The binder covers a mostly helical surface of a histidine kinase from Rhizobium. Leucine and isoleucine side chains form a hydrophobic strip along this surface, bordered by charged residues, most of them acidic. The binder is an 87-residue miniprotein that lays its first helix along the strip, while its second and third helices reach the edges.

Target sequence: MQFSVEAAPMEPSEPAIAERRALIDHLRAVIANLAHGLAADGQLELVPLMLEINEVLRDLTDEISHADAAYSDEIIAGTVRLIRTSHALLDDEVIAQTIH

Starting binder: MSVLYLILAILLLGLTAKLGQAAARKRARRRGDGEAVEEYERAFEEGERALRERYERAIRRLDPEDREIVREVYERARRIMERARRR

Folding the sequences together gives this model.
Amino acid sequence: MQFSVEAAPMEPSEPAIAERRALIDHLRAVIANLAHGLAADGQLELVPLMLEINEVLRDLTDEISHADAAYSDEIIAGTVRLIRTSHALLDDEVIAQTIH
Amino acid sequence: MSVLYLILAILLLGLTAKLGQAAARKRARRRGDGEAVEEYERAFEEGERALRERYERAIRRLDPEDREIVREVYERARRIMERARRR
Repeated sequence: MQFSVEAAPMEPSEPAIAERRALIDHLRAVIANLAHGLAADGQLELVPLMLEINEVLRDLTDEISHADAAYSDEIIAGTVRLIRTSHALLDDEVIAQTIH
Repeated sequence: MSVLYLILAILLLGLTAKLGQAAARKRARRRGDGEAVEEYERAFEEGERALRERYERAIRRLDPEDREIVREVYERARRIMERARRR
């Protein structure tokens, strides 16, 4: 557990900013891939929402990377939860699809 | 911190709840398991609470103009979740 999580946030260092930017770029790539998976699964009403989130993340990458830890961690954790839940939906469908 | 950040946080919560509902319904259909349906409903209610609490936290520190913007996004997220609930 990070001892500074509850403390008043300080401006992140350049290496921390770069790390956050790289993480967000990775999460966006995963979301884009999941949008394709949702389309293949027939979840067409969910695809525009996934792409909207991907777009907003792109627009906010610099702001999130420079934000204090409380804000950046909230968005990153929320995005990871979104990805995990998407995999739960698709993994059940992927098993069914691979038999045919 | 921009209003767009709050929009993103709220949309993440709403879409995650909708995806969770879809996953649980798919699991329930395959297994015919009433416990999976109840688990889904409980988790959905928790998602609605989390969304409302995040929204209420967000608007406390916002000017009236920004509150209106965030309120509209919150209402959009609620509609997404309501469609996912299916009666």

All structures here are models, so every effect on binding is a prediction rather than a measurement. Each candidate makes one or more swaps in the incumbent, the best design so far, and is compared with it. The starting binder is the first incumbent.

The first candidate swaps R to K at position 54 and is predicted to bind much more weakly. In the binder's second helix, R54 both packs against target E74 and forms a salt bridge with it. Lysine keeps the bridge but loses the packing, and binder L19 loses contact with target L82. Charge alone seems insufficient here, perhaps because arginine's broad, flat tip also supplies contact surface.

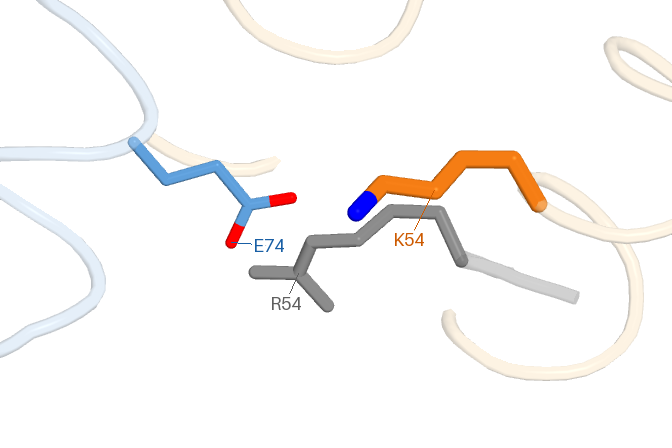
R to K at position 54 beside target E74, with the old side chain in gray, the new one in orange and target residues in blue. These views use one predicted model apiece and draw its polar contacts as dashes; the text goes by what most predictions agree on, which may be fewer bonds.

With A to G at position 23, the binder is predicted to bind far more weakly. This first-helix alanine rests on target L89, whereas glycine only grazes L89 and D92. Losing the methyl group probably costs both hydrophobic contact and helix stability, since glycine makes a backbone more flexible.

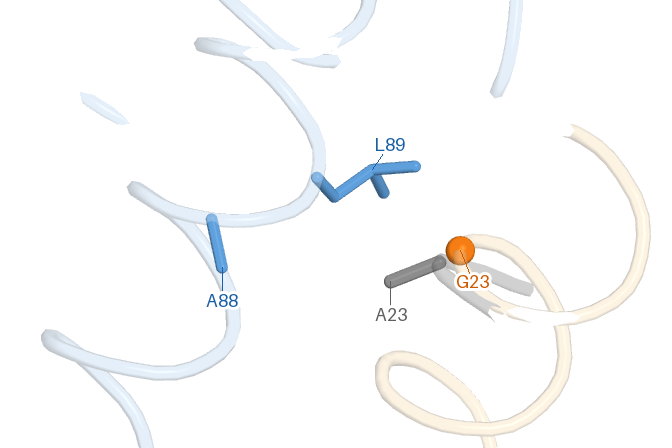
A to G at position 23, with target A88 and L89.

Swapping K to V at position 26 gives much weaker predicted binding. Near the end of the first helix, K26 forms salt bridges with target D41 and E93, donates a hydrogen bond to the L89 backbone, and packs against L89 and E93. Short, uncharged valine cannot supply those polar interactions. The candidate has no reliable modeled pose, which suggests that the lysine is an anchor.

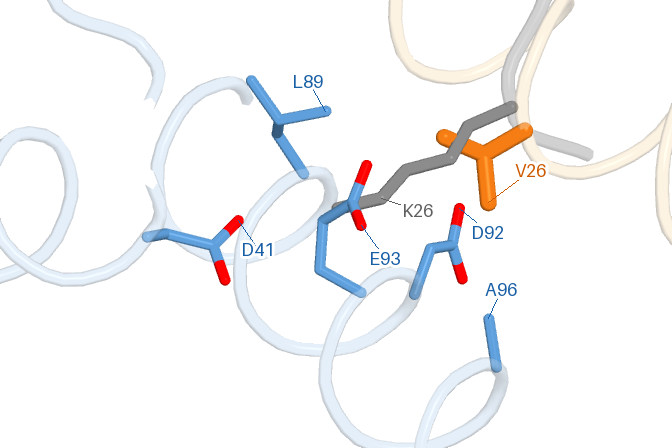
K to V at position 26, with target D41, L89, D92, E93 and A96.

Next comes A to W at position 22, which is expected to bind far more weakly. Binder A22 sits against target L89, and the tryptophan version cannot be placed on the target with confidence. A space that suits a methyl group may simply have no room for an indole ring.

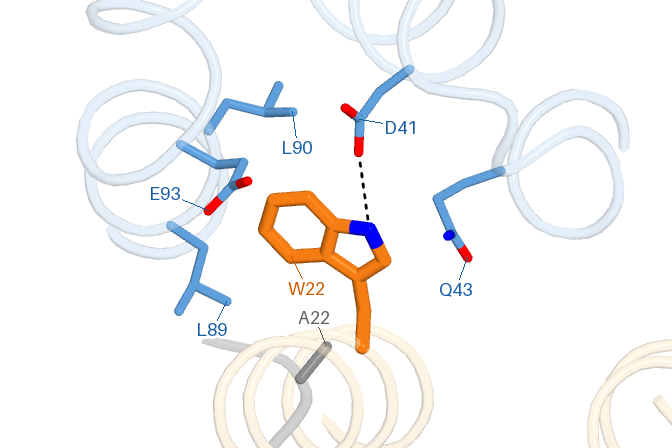
A to W at position 22, with target D41, Q43, L89, L90 and E93.

A candidate carrying R to Q at position 54 is predicted to bind much more weakly. Neutral glutamine gives up the salt bridge and makes only glancing contact with target E74, while binder L12 loses its packing on target I75. Together with the lysine result, this suggests that the site needs arginine's shape as well as its charge.

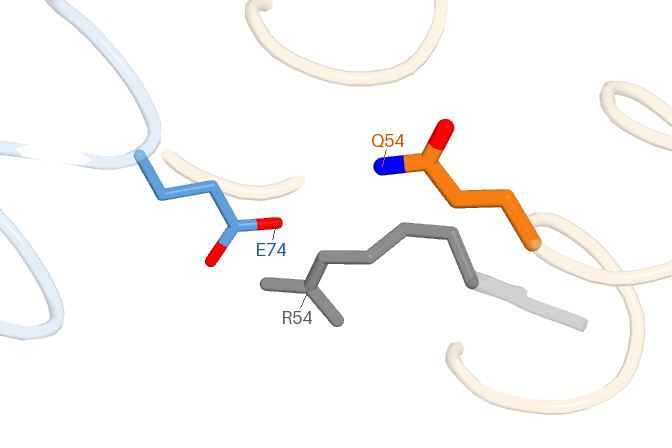
R to Q at position 54, with target E74.

Changing R to E at position 76 also makes predicted binding far weaker. From the binder's third helix, R76 forms a salt bridge with target E52. Glutamate would replace that attraction with repulsion, a plausible reason why no dependable pose emerges. The starting binder remains the incumbent.

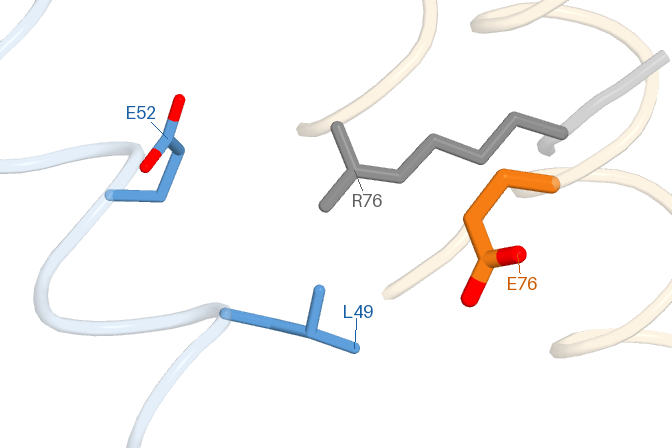
R to E at position 76, with target L49 and E52.

The candidate with A to L at position 77 is predicted to bind more tightly. This third-helix alanine has no consistent contact with the target, while the longer leucine just reaches target L49. Extra hydrophobic cover may help, although so light a contact is only a partial explanation. The swap is kept in the new incumbent.

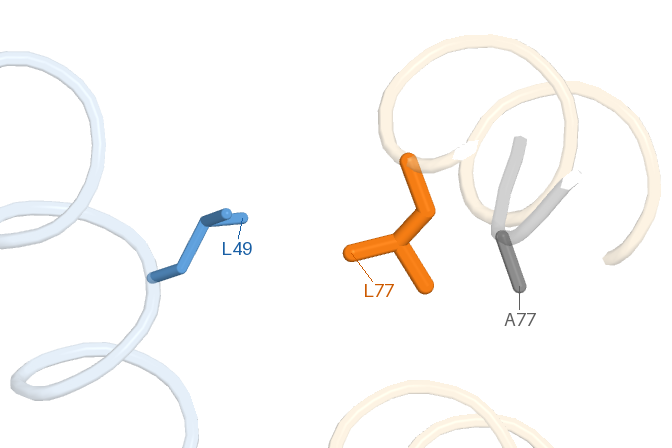
A to L at position 77, with target L49.

Adding I to E at position 80 gives tighter predicted binding. In the third helix, I80 packs against target L49, which glutamate only brushes. Meanwhile, binder K18 gains packing on L49. That rearrangement might compensate, but the contacts do not clearly account for the improvement. The incumbent now carries L77 and E80.

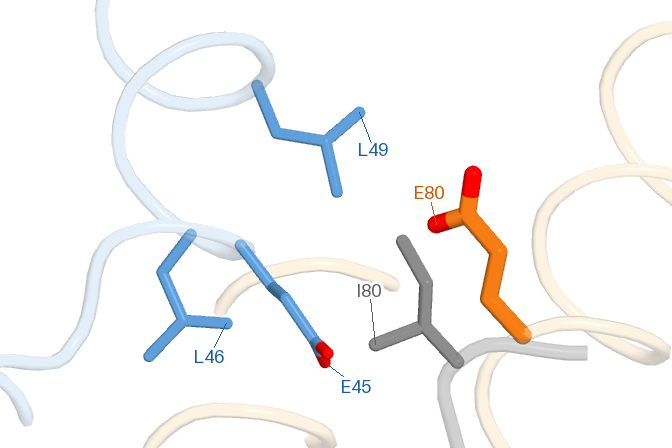
I to E at position 80, with target E45, L46 and L49.

Two swaps together, R to L at position 27 and R to K at position 83, yield a candidate predicted to bind more weakly. Binder R27 lightly touches target D92, and leucine makes no lasting contact. Neither residue at position 83 steadily engages the target. Losing a positive charge near D92 could matter, but the two effects cannot be separated, and both swaps are dropped.

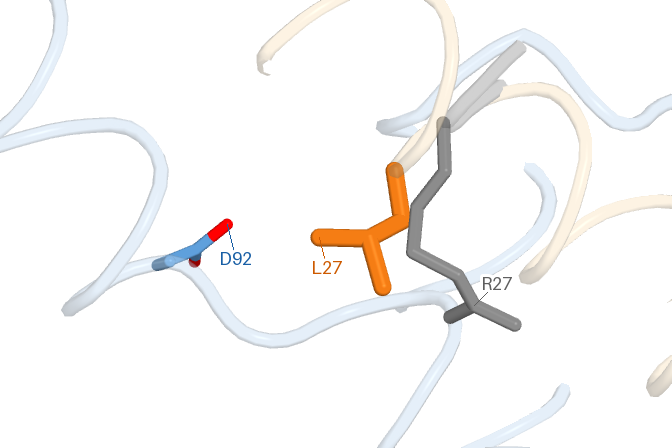
R to L at position 27, with target D92.

Combining L to K at position 8 with L to F at position 12 is predicted to weaken binding greatly. Both first-helix leucines lie in the hydrophobic strip, L8 on target V56, L57, L60 and I75, and L12 on I53, I75, G78, T79 and L82. In the candidate, the pose shifts. Binder K8 pairs with target D59, and F12 takes over much of the patch that L8 covered. Other contacts form, but binder S2 loses its hydrogen bond to target E63, and binder L4 leaves V56 and L60. Added charge and bulk apparently disturb the fit, though neither swap can be singled out.

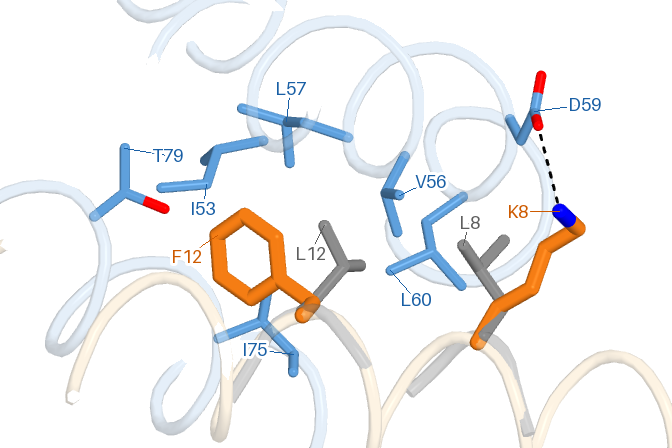
L to K at position 8 and L to F at position 12, with the old binder laid onto the new pose, beside target I53, V56, L57, D59, L60, I75 and T79.

Pairing S to K at position 2 with R to N at position 87 leaves predicted binding about the same. At one end of the binder, lysine replaces serine's hydrogen bond to target E63 with a salt bridge. At the other, asparagine gives up arginine's bridge to target E45. Binder Y5 gains packing on target I64 but loses a hydrogen bond to E74, and binder K26 gains a bridge to target E93. Gains and losses may cancel, and the incumbent stays.

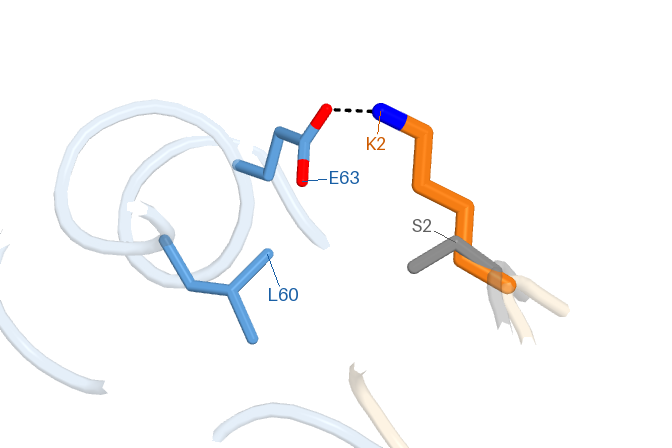
S to K at position 2, with target L60 and E63.

With L to Y at position 19, the candidate is expected to bind much more weakly. Binder L19 nestles among target L38, L82, T85 and S86. Tyrosine keeps these neighbors and also reaches L46, M50 and L89. However, binder A23 loses its packing on L89, and binder K26 loses its bridge to target D41 while gaining one to E93. The larger ring probably crowds the site, so touching more of the target need not mean fitting it better.

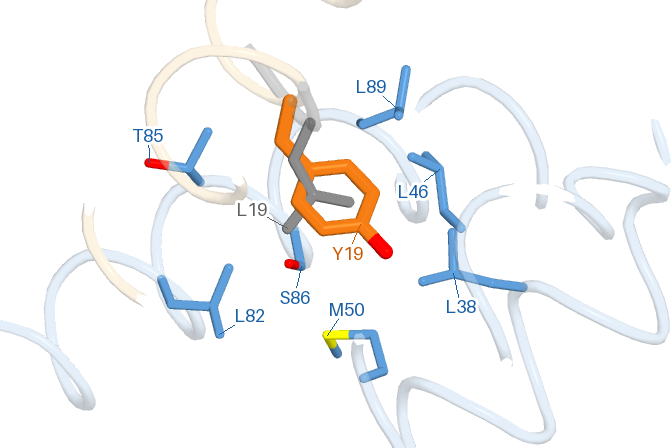
L to Y at position 19, with target L38, L46, M50, L82, T85, S86 and L89.

Making G to E at position 20 alongside A to Q at position 23 is predicted to tighten binding. Where glycine only skims target T85, glutamate packs against it and forms a salt bridge with target R81. Glutamine preserves alanine's contact with target L89, adds packing on A88 and hydrogen bonds to the A88 backbone. Both longer side chains seem suited to this partly polar edge, and replacing glycine may also steady the helix. Their separate contributions are unknown, and both join L77 and E80 in the incumbent.

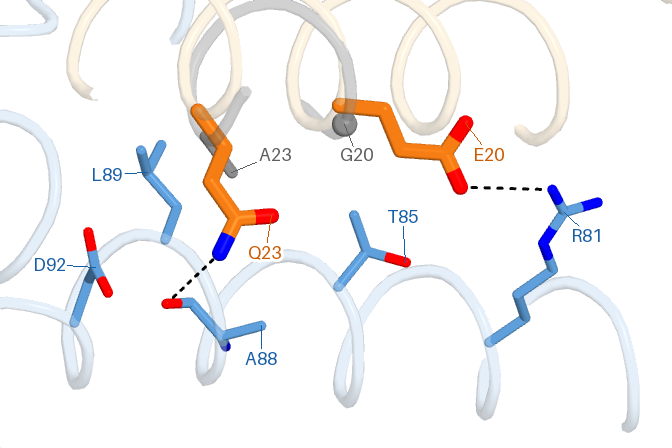
G to E at position 20 and A to Q at position 23, with target R81, T85, A88, L89 and D92.

The swap L to I at position 12 leaves predicted binding essentially unchanged. Isoleucine holds on to target I53, I75 and G78 but lets go of T79 and L82. Binder L8 and L11 pick up target I53 and L49, respectively, while binder S2 loses its hydrogen bond to E63. The strip appears to accommodate a similarly sized hydrophobic residue here, but the incumbent keeps leucine.

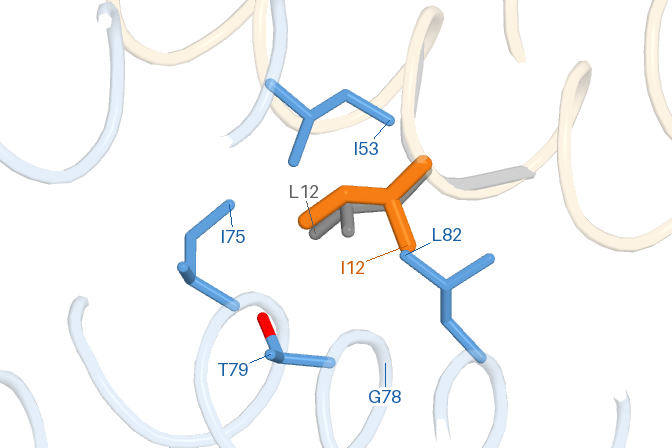
L to I at position 12, with target I53, I75, G78, T79 and L82.

A candidate with L to N at position 19 is predicted to bind more weakly. Asparagine hydrogen bonds to target T85 and S86 but abandons the hydrophobic contacts with L38 and L82. Although binder L8 gains target I53, binder T16 loses its packing on T85, E20 its salt bridge and Q23 its hydrogen bond. With tyrosine also disfavored, this site seems to prefer a medium-sized, nonpolar side chain, so leucine stays.

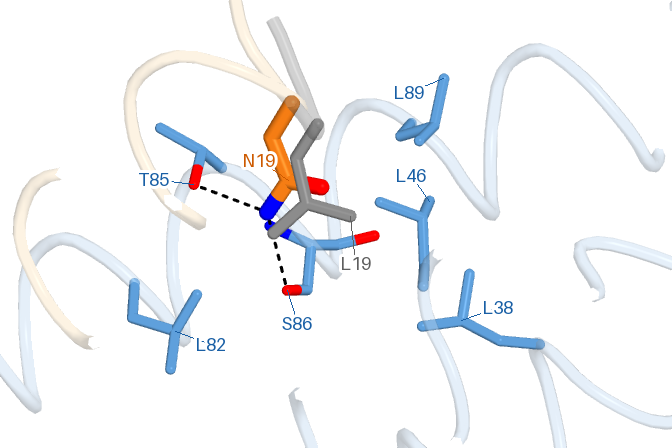
L to N at position 19, with target L38, L46, L82, T85, S86 and L89.

Swapping E to R at position 38 makes little difference to predicted binding. Neither side chain at this second-helix position has a stable contact with the target, which probably explains why the charge reversal is tolerated. The incumbent is unchanged.

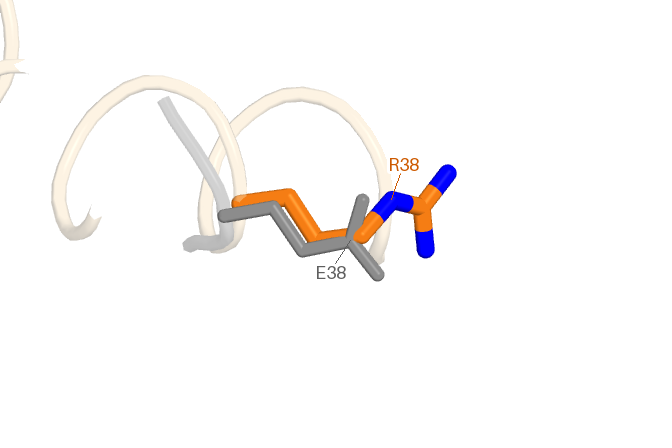
E to R at position 38, with no target residue close enough to be drawn.

The best design overall carries G to E at position 20, A to Q at position 23, A to L at position 77 and I to E at position 80. It has a confidently modeled interface and is predicted to bind much more tightly than the starting binder.

Final binder: MSVLYLILAILLLGLTAKLEQAQARKRARRRGDGEAVEEYERAFEEGERALRERYERAIRRLDPEDREIVREVYERLRREMERARRR

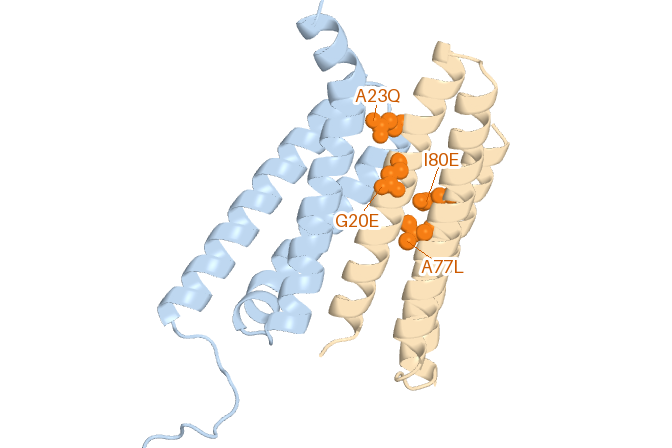
The whole final complex, with the target in pale blue, the binder in pale orange and the side chains that differ from the start as orange spheres.

For this target, the predictions favor a helix that fills the hydrophobic strip with aliphatic side chains, here binder L8, L12, L15 and L19. Position 12 accepts isoleucine, while position 19 prefers leucine to both the bulkier and the more polar alternative tried. Beside target L89, they favor a small residue at binder position 22 and alanine or glutamine at 23, with Q23 supported as a pair with E20, which meets target R81. Near target L49, they favor binder L77 and E80, for less clear reasons.

Along the acidic border, the predictions favor positive partners: binder K26 for target D41 and E93, R76 for E52, and arginine specifically at position 54 for E74. They argue against removing or reversing those charges, placing large rings at positions 19 or 22, using glycine at 23, or combining charge at 8 with bulk at 12. New salt bridges and hydrogen bonds appear most useful when they leave the hydrophobic fit intact.